# Mutating a nanobody against a DUF2218 protein

The target is a DUF2218 domain-containing protein from Rhodobacterales: MHVTTGTFATAQGARYLQQLCKHFAHKIETSCSETEGRLHYDMGTAFLTADENGLTVRFELKNDDAFEAAQHVIDSHLERFAFRENFKHMDWDWTPPPARRSVPRAAADMLREHMPGLHAFLRESANRLR

The starting nanobody, numbered sequentially like the target, is: QVQLVESGGGSVQAGGSLRLSCAASGRIDDDYIMAWFRQAPGKERENVAVIYLFSGRTYYAESVKGRFTISRDNAKNTVYLQMNSLKPEDTAVYYCAALPPYSYLITRPEKYDYWGQGTQVTVSS

In silico complex, binder last:
Amino acid sequence: MHVTTGTFATAQGARYLQQLCKHFAHKIETSCSETEGRLHYDMGTAFLTADENGLTVRFELKNDDAFEAAQHVIDSHLERFAFRENFKHMDWDWTPPPARRSVPRAAADMLREHMPGLHAFLRESANRLR
Amino acid sequence: QVQLVESGGGSVQAGGSLRLSCAASGRIDDDYIMAWFRQAPGKERENVAVIYLFSGRTYYAESVKGRFTISRDNAKNTVYLQMNSLKPEDTAVYYCAALPPYSYLITRPEKYDYWGQGTQVTVSS
């Protein structure tokens, strides 16, 4: 089972869930209620839940190779729907490996070892390039 | 129904540049994935570049990274491939292709439903 879960803290969780459901309803198999949804992509199923704290998306995917593509589908659509909140990406439990960068390897290892929060943030920001 | 027409192919000296265009007929779903593939004589068709029409996100084959750029127009009816620093091994027929949304198998030619006729690119040494 290949699972990745993302969260978006917002008072508008149910609204965004409905926007996702409406957008995909004529494109893929969907089943959606006011606060829950299932979106059946070729690469796997997204399970959406919303409450007063926000929106949660859990993917059950066919393969780990699908993680990045799946996260991108949700993030890119929410970026448009949640423009007023300056949304860029959900808080996903998995991120792709970092791209090669100009920071020397020794410095990158030092950041990871001593400042793991900053290192993870920089990696995530680089991986979110669209 | 999507019809794809490539243009912009031709002959160029090594180190030169070409820009390919792929016009899609009618309205294309903005969630579609578009790609360029190429096929050299005696070789299998291979992915060159991919673009997600909705987000503009791109993917490139390792052999062309830094030299080729895929892009789209604002109406998302035309996709481009800017090819710089061309090499003789880039000689091939280049095909535009379209993939219905939400696959992670974006480099597999057998997954693409719509194909153009191809345009020849020849790079001489």

All structures and binding effects here come from computation rather than measurement.

## CDR2 and the helix around target H77

Step 1. In the binder's CDR2, F54 rests on target S76, H77 and R80, with a backbone hydrogen bond to R80. What does F54Y do?

Prediction: The mutation is advantageous and enters the working design. Y54 keeps the same contacts, so they do not explain the gain. The pose shifts, however, and binder K76 leaves target R80, possibly easing repulsion between positive charges.

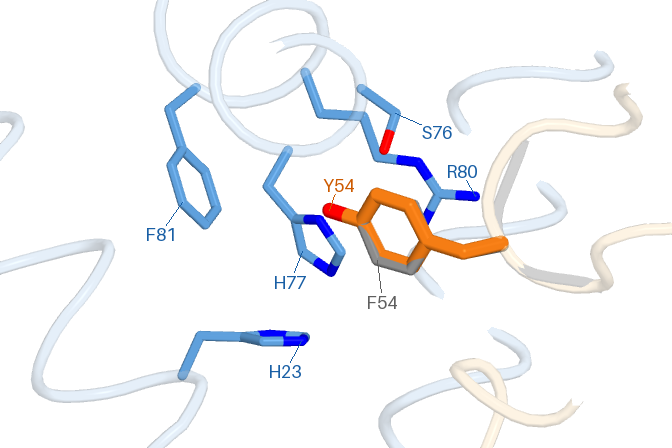
F54Y beside target S76, H77 and R80, with the old side chain gray, the new one orange and target residues blue. Only one of the repeated predictions is pictured each time, with dashes for its possible hydrogen bonds; the text goes by what most predictions agree on, which may be fewer bonds.

Step 2. Y54S keeps a hydroxyl but removes the ring lying against target S76, H77 and R80. How does it fare?

Prediction: Computed binding is greatly reduced, and no reliable pose emerges. Serine is probably too small to cover this stretch of helix.

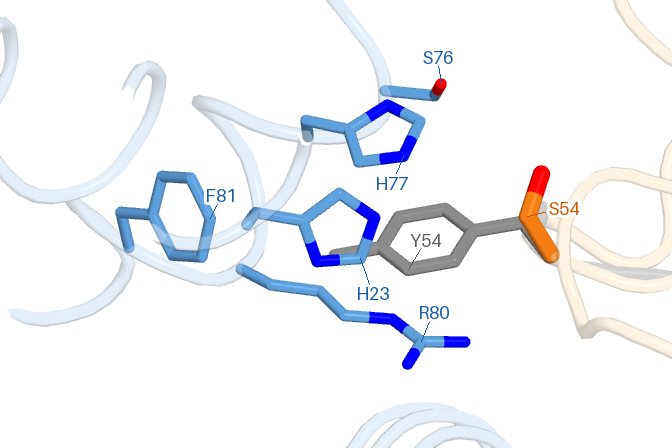
Y54S with target S76, H77 and R80.

## The CDR3 tyrosines

Step 3. Binder Y104 touches target M43, N63, D65 and A66, and hydrogen-bonds to N63. What follows from Y104D?

Prediction: Modelled binding is reduced. D104 still reaches M43 and A66 but loses N63 and D65. Its shorter side chain covers less surface, and its charge may be unwelcome near D65.

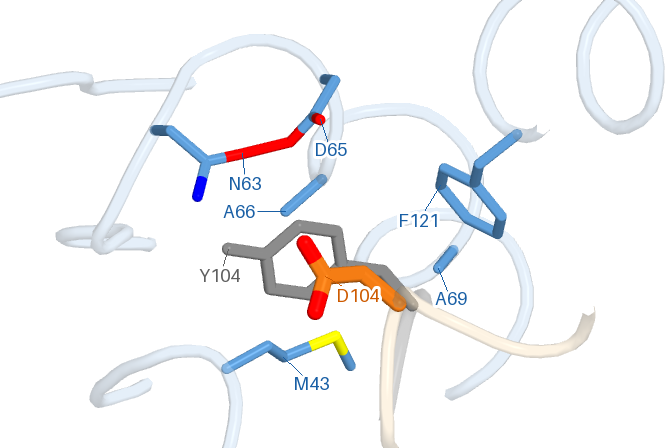
Y104D with target M43, N63, D65 and A66.

Step 4. Y104R instead puts a positive charge in place of the ring between target M43 and D65. What is the effect?

Prediction: It is severely damaging. R104 forms a salt bridge with D65, yet gives up the M43 contact and the hydrogen bond to N63. The charge pair apparently cannot replace aromatic packing.

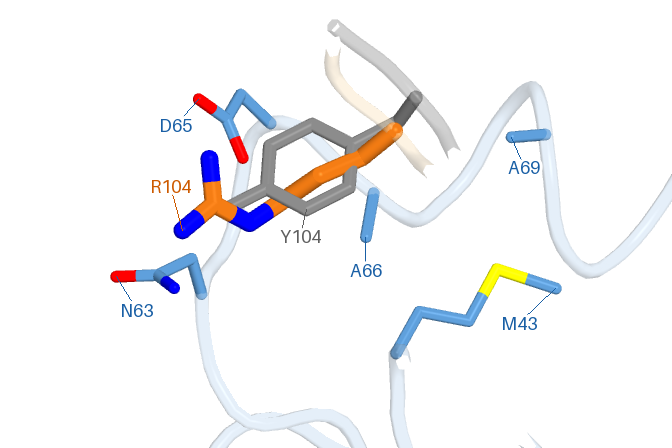
Y104R with target M43, N63 and D65.

Step 5. Binder Y102 lies against target F24, I28, Y41 and V73. What happens with Y102K?

Prediction: Computed binding falls sharply. K102 makes only a backbone-to-backbone hydrogen bond with target D42, while binder Y104 moves from target N63 and D65 toward Y41 and V73. A charged amine likely suits this hydrophobic patch poorly.

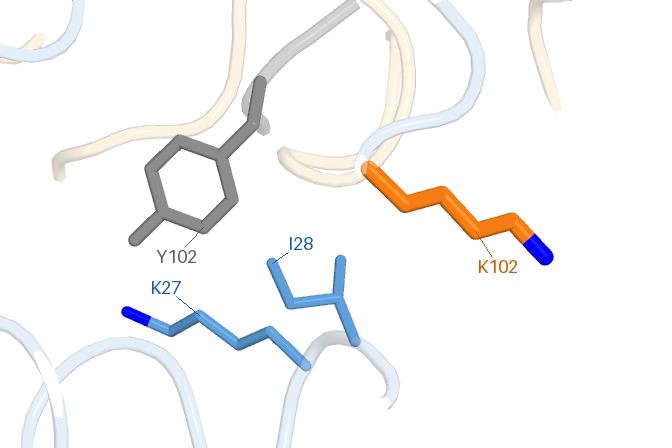
Y102K with target K27 and I28.

## The CDR1 and CDR2 loops

Step 6. The binder's own I28, in CDR1, has no persistent contact with the target. Does I28F change anything?

Prediction: The mutation is tolerated, with predicted binding essentially unchanged, and is not carried forward. F28 makes no lasting contact either. Elsewhere, binder Y102 gains a backbone hydrogen bond with target M43, and binder D30 loses its salt bridge to target K27.

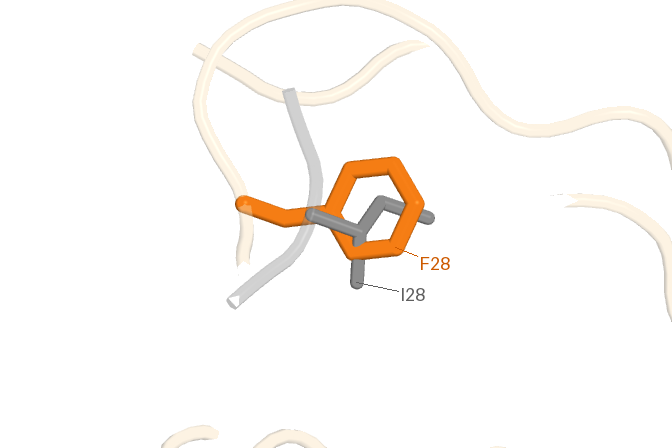
I28F, with no target residue close enough to show.

Step 7. Y54L puts a branched hydrophobic side chain where the ring meets target S76, H77 and R80. How do they compare?

Prediction: Leucine is damaging. It touches the same residues but loses the backbone hydrogen bond with R80, and binder Y102 slips off target F24 and V73. A flat ring may seat the loop better.

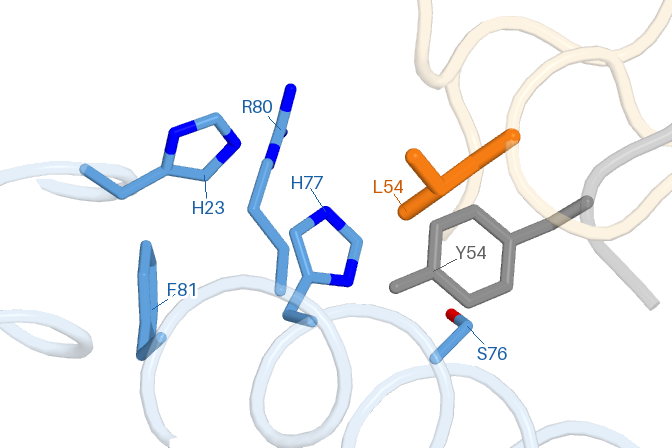
Y54L with target S76, H77 and R80.

Step 8. In CDR2, binder R57 leans on target H72 and forms a salt bridge with E68. What does R57Y bring?

Prediction: Modelled binding is reduced. Y57 stays against H72, but a neutral ring cannot pair with the charge on E68, which plausibly accounts for the loss.

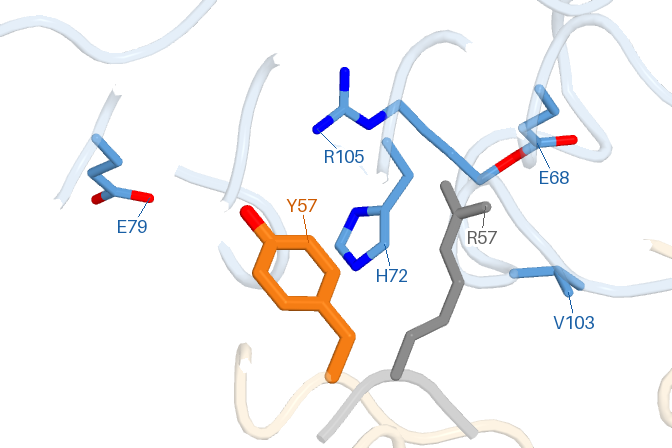
R57Y with target E68 and H72.

Step 9. Binder Y54 contacts target S76, H77 and the positively charged R80. What comes of Y54D?

Prediction: The mutation is highly damaging, leaving no dependable pose. Aspartate could in principle attract R80, but like serine it probably offers too little surface to replace the ring.

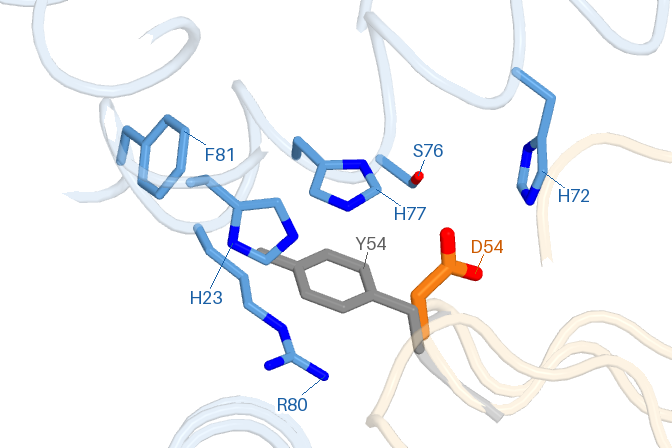
Y54D with target S76, H77 and R80.

Step 10. Binder Y32, in CDR1, makes no sustained target contact. What if Y32G removes its side chain?

Prediction: Computed binding is improved, and G32 joins Y54 in the working design. Glycine makes no steady contact either, but as the pose shifts, binder L105 meets target D65 and binder D30 loses its salt bridge to target R80. The benefit seems indirect, perhaps from added room or loop flexibility.

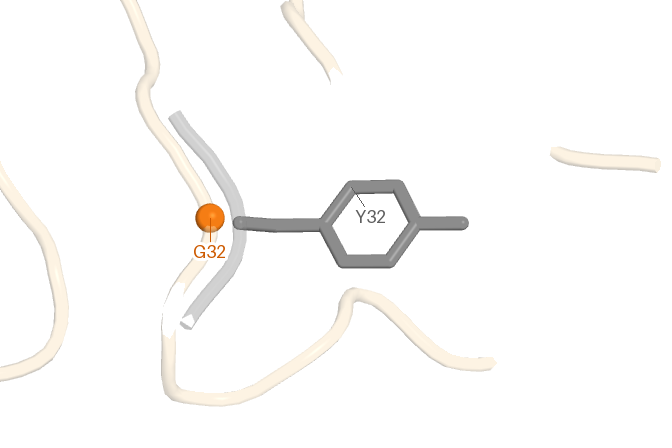
Y32G, with no target residue within drawing range.

Step 11. Binder R57 now packs against and hydrogen-bonds to target H72, while pairing with E68. How does R57I perform?

Prediction: The swap is damaging. I57 touches H72 but makes neither polar interaction. Together with R57Y, this suggests that packing alone does not replace what arginine supplies.

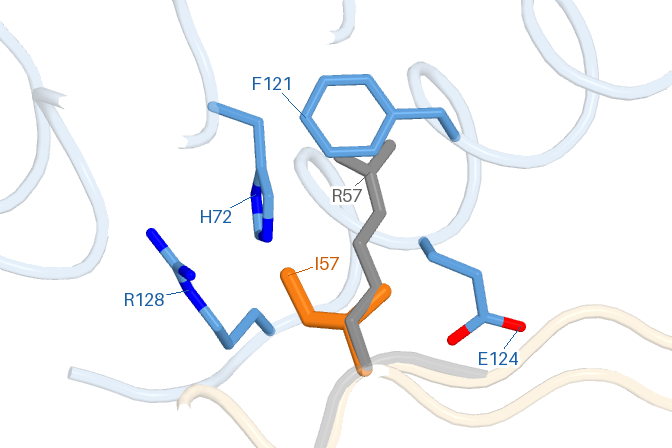
R57I beside target H72.

Step 12. Binder Y52, also in CDR2, sits against target H72. What is the result of Y52K?

Prediction: Modelled binding is much reduced, and the complex cannot be placed with confidence. A flexible, charged lysine may be a poorer partner for the histidine ring than tyrosine is.

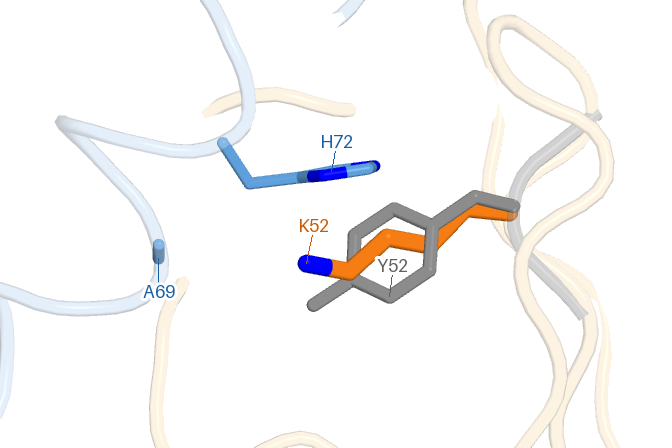
Y52K with target A69 and H72.

Step 13. With G32 present, binder Y54 still covers target S76, H77 and R80. How does Y54D fare in this setting?

Prediction: It is again severely damaging and yields no trustworthy pose. The CDR1 mutation does not appear to relieve the need for a ring here.

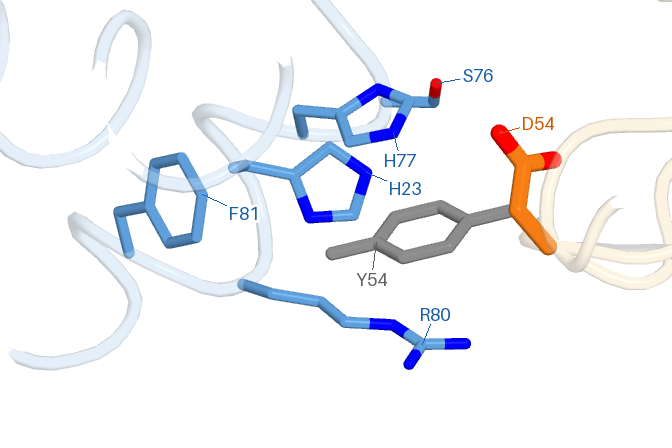
Y54D with target H23, S76, H77 and R80.

## CDR3 and the neighbouring CDR2 contacts

Step 14. Binder Y104 still touches target M43, N63, D65 and A66, hydrogen-bonding to N63. What does Y104R do alongside G32?

Prediction: Computed binding again drops steeply. The salt bridge to D65 forms, but the M43 contact and N63 hydrogen bond vanish, and binder L105 leaves D65. Losing the ring's packing remains the likely cause.

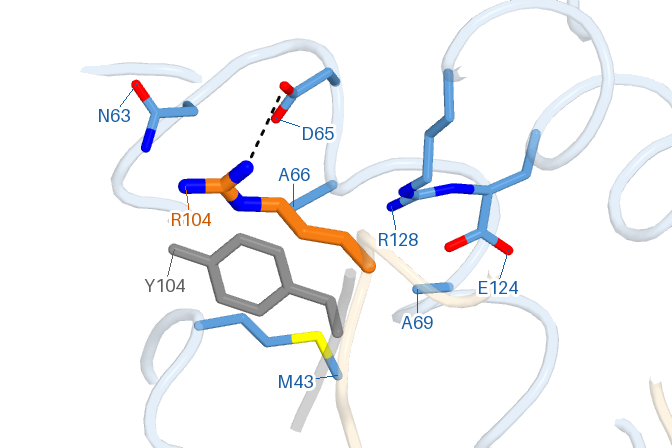
Y104R with target M43, N63, D65 and A66.

Step 15. Binder P101, in CDR3, has no stable contact with the target. What happens with P101Y?

Prediction: This mutation is advantageous and is added to the working design. Y101 packs against target D42. Its neighbour Y102 moves from target F24, I28 and Y41 to M43, while binder D31 reaches target F24 and binder Y54 reaches target H23. Both the added surface and release from proline's backbone constraint may contribute.

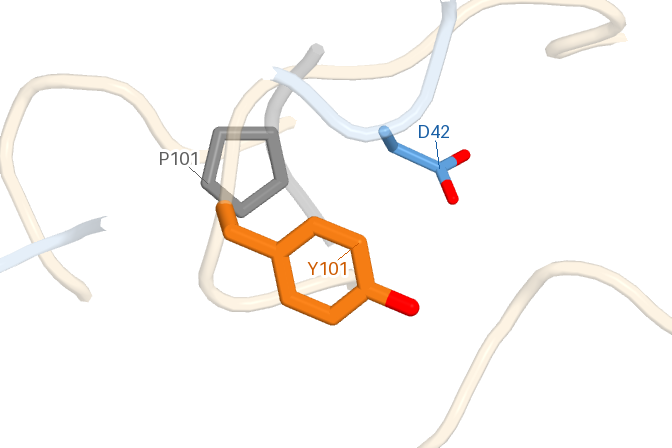
P101Y beside target D42.

Step 16. Binder Y104 now lies on target M43, D65 and A66. How does the purely hydrophobic Y104I compare?

Prediction: Modelled binding is greatly reduced, with no convincing pose. Given the aspartate and arginine results, this site seems to need tyrosine's broad shape, and perhaps its hydroxyl, beyond simple hydrophobicity.

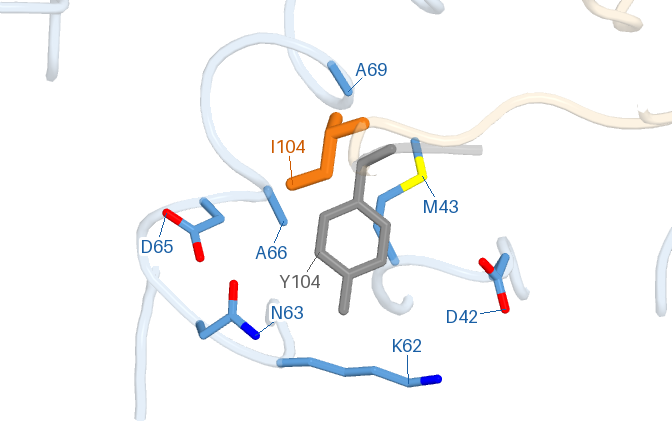
Y104I with target M43, D65 and A66.

Step 17. Binder Y54 spans target H23, S76, H77 and R80. What does Y54E, an acid longer than aspartate, achieve?

Prediction: It is strongly damaging. E54 forms a salt bridge with R80, hydrogen-bonds to S76 and touches H77, but loses H23 and the backbone hydrogen bond with R80. The new polar interactions apparently do not make up for the ring.

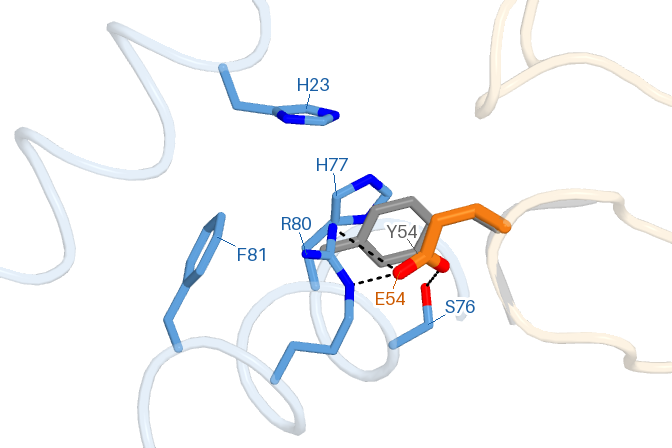
Y54E with target H23, S76, H77 and R80.

Step 18. Binder Y102 now contacts target M43, A69, H72 and V73, and hydrogen-bonds to the backbone of A69 and V73. What follows from Y102R?

Prediction: Computed binding suffers heavily. R102 retains only the V73 contact, and binder S103 and L105 lose their packing on target D42 and D65. As with lysine, a flexible, charged side chain probably fits this largely nonpolar site badly.

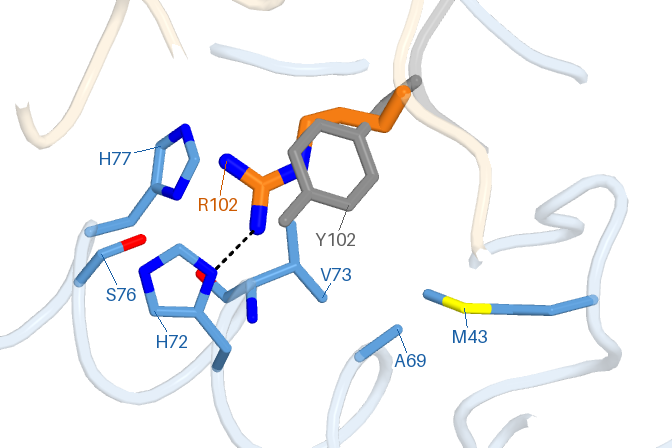
Y102R with target M43, A69, H72 and V73.

## What this target wants

The best design combines Y32G/F54Y/P101Y. It has a confidently modelled interface and is predicted to bind far better than the starting nanobody.

Its sequence is: QVQLVESGGGSVQAGGSLRLSCAASGRIDDDGIMAWFRQAPGKERENVAVIYLYSGRTYYAESVKGRFTISRDNAKNTVYLQMNSLKPEDTAVYYCAALPYYSYLITRPEKYDYWGQGTQVTVSS

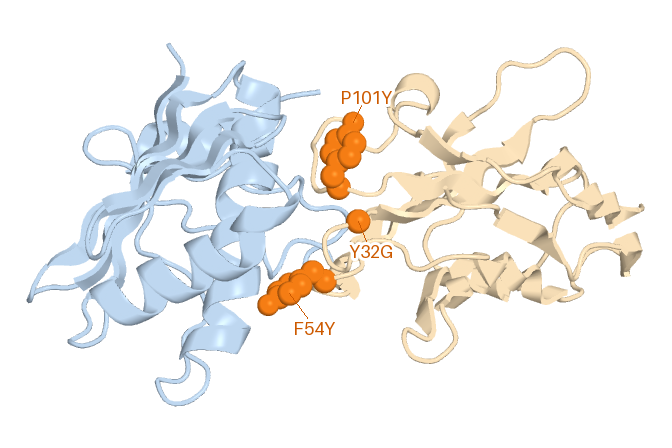
The final complex, with the target pale blue, the binder pale orange and the mutated side chains as orange spheres.

The predictions favor an interface carried by aromatic side chains. Binder position 54 prefers tyrosine against target H23, S76, H77 and R80, and Y52 suits target H72. In CDR3, tyrosine is favored at 101 against target D42, at 102 against M43, A69, H72 and V73, and at 104 against M43, D65 and A66.

Around these rings, the predictions favor glycine over tyrosine at binder position 32. They also favor arginine at 57, although its salt bridge to target E68 is absent from the final model. Binder D29, D30 and D31 pair with target K27, which suggests keeping them acidic, though none was mutated.

The main thing to avoid is trading a contacting ring for a small, aliphatic or charged side chain. Every such mutation tried reduces predicted binding, even when it creates a salt bridge with target D65 or R80.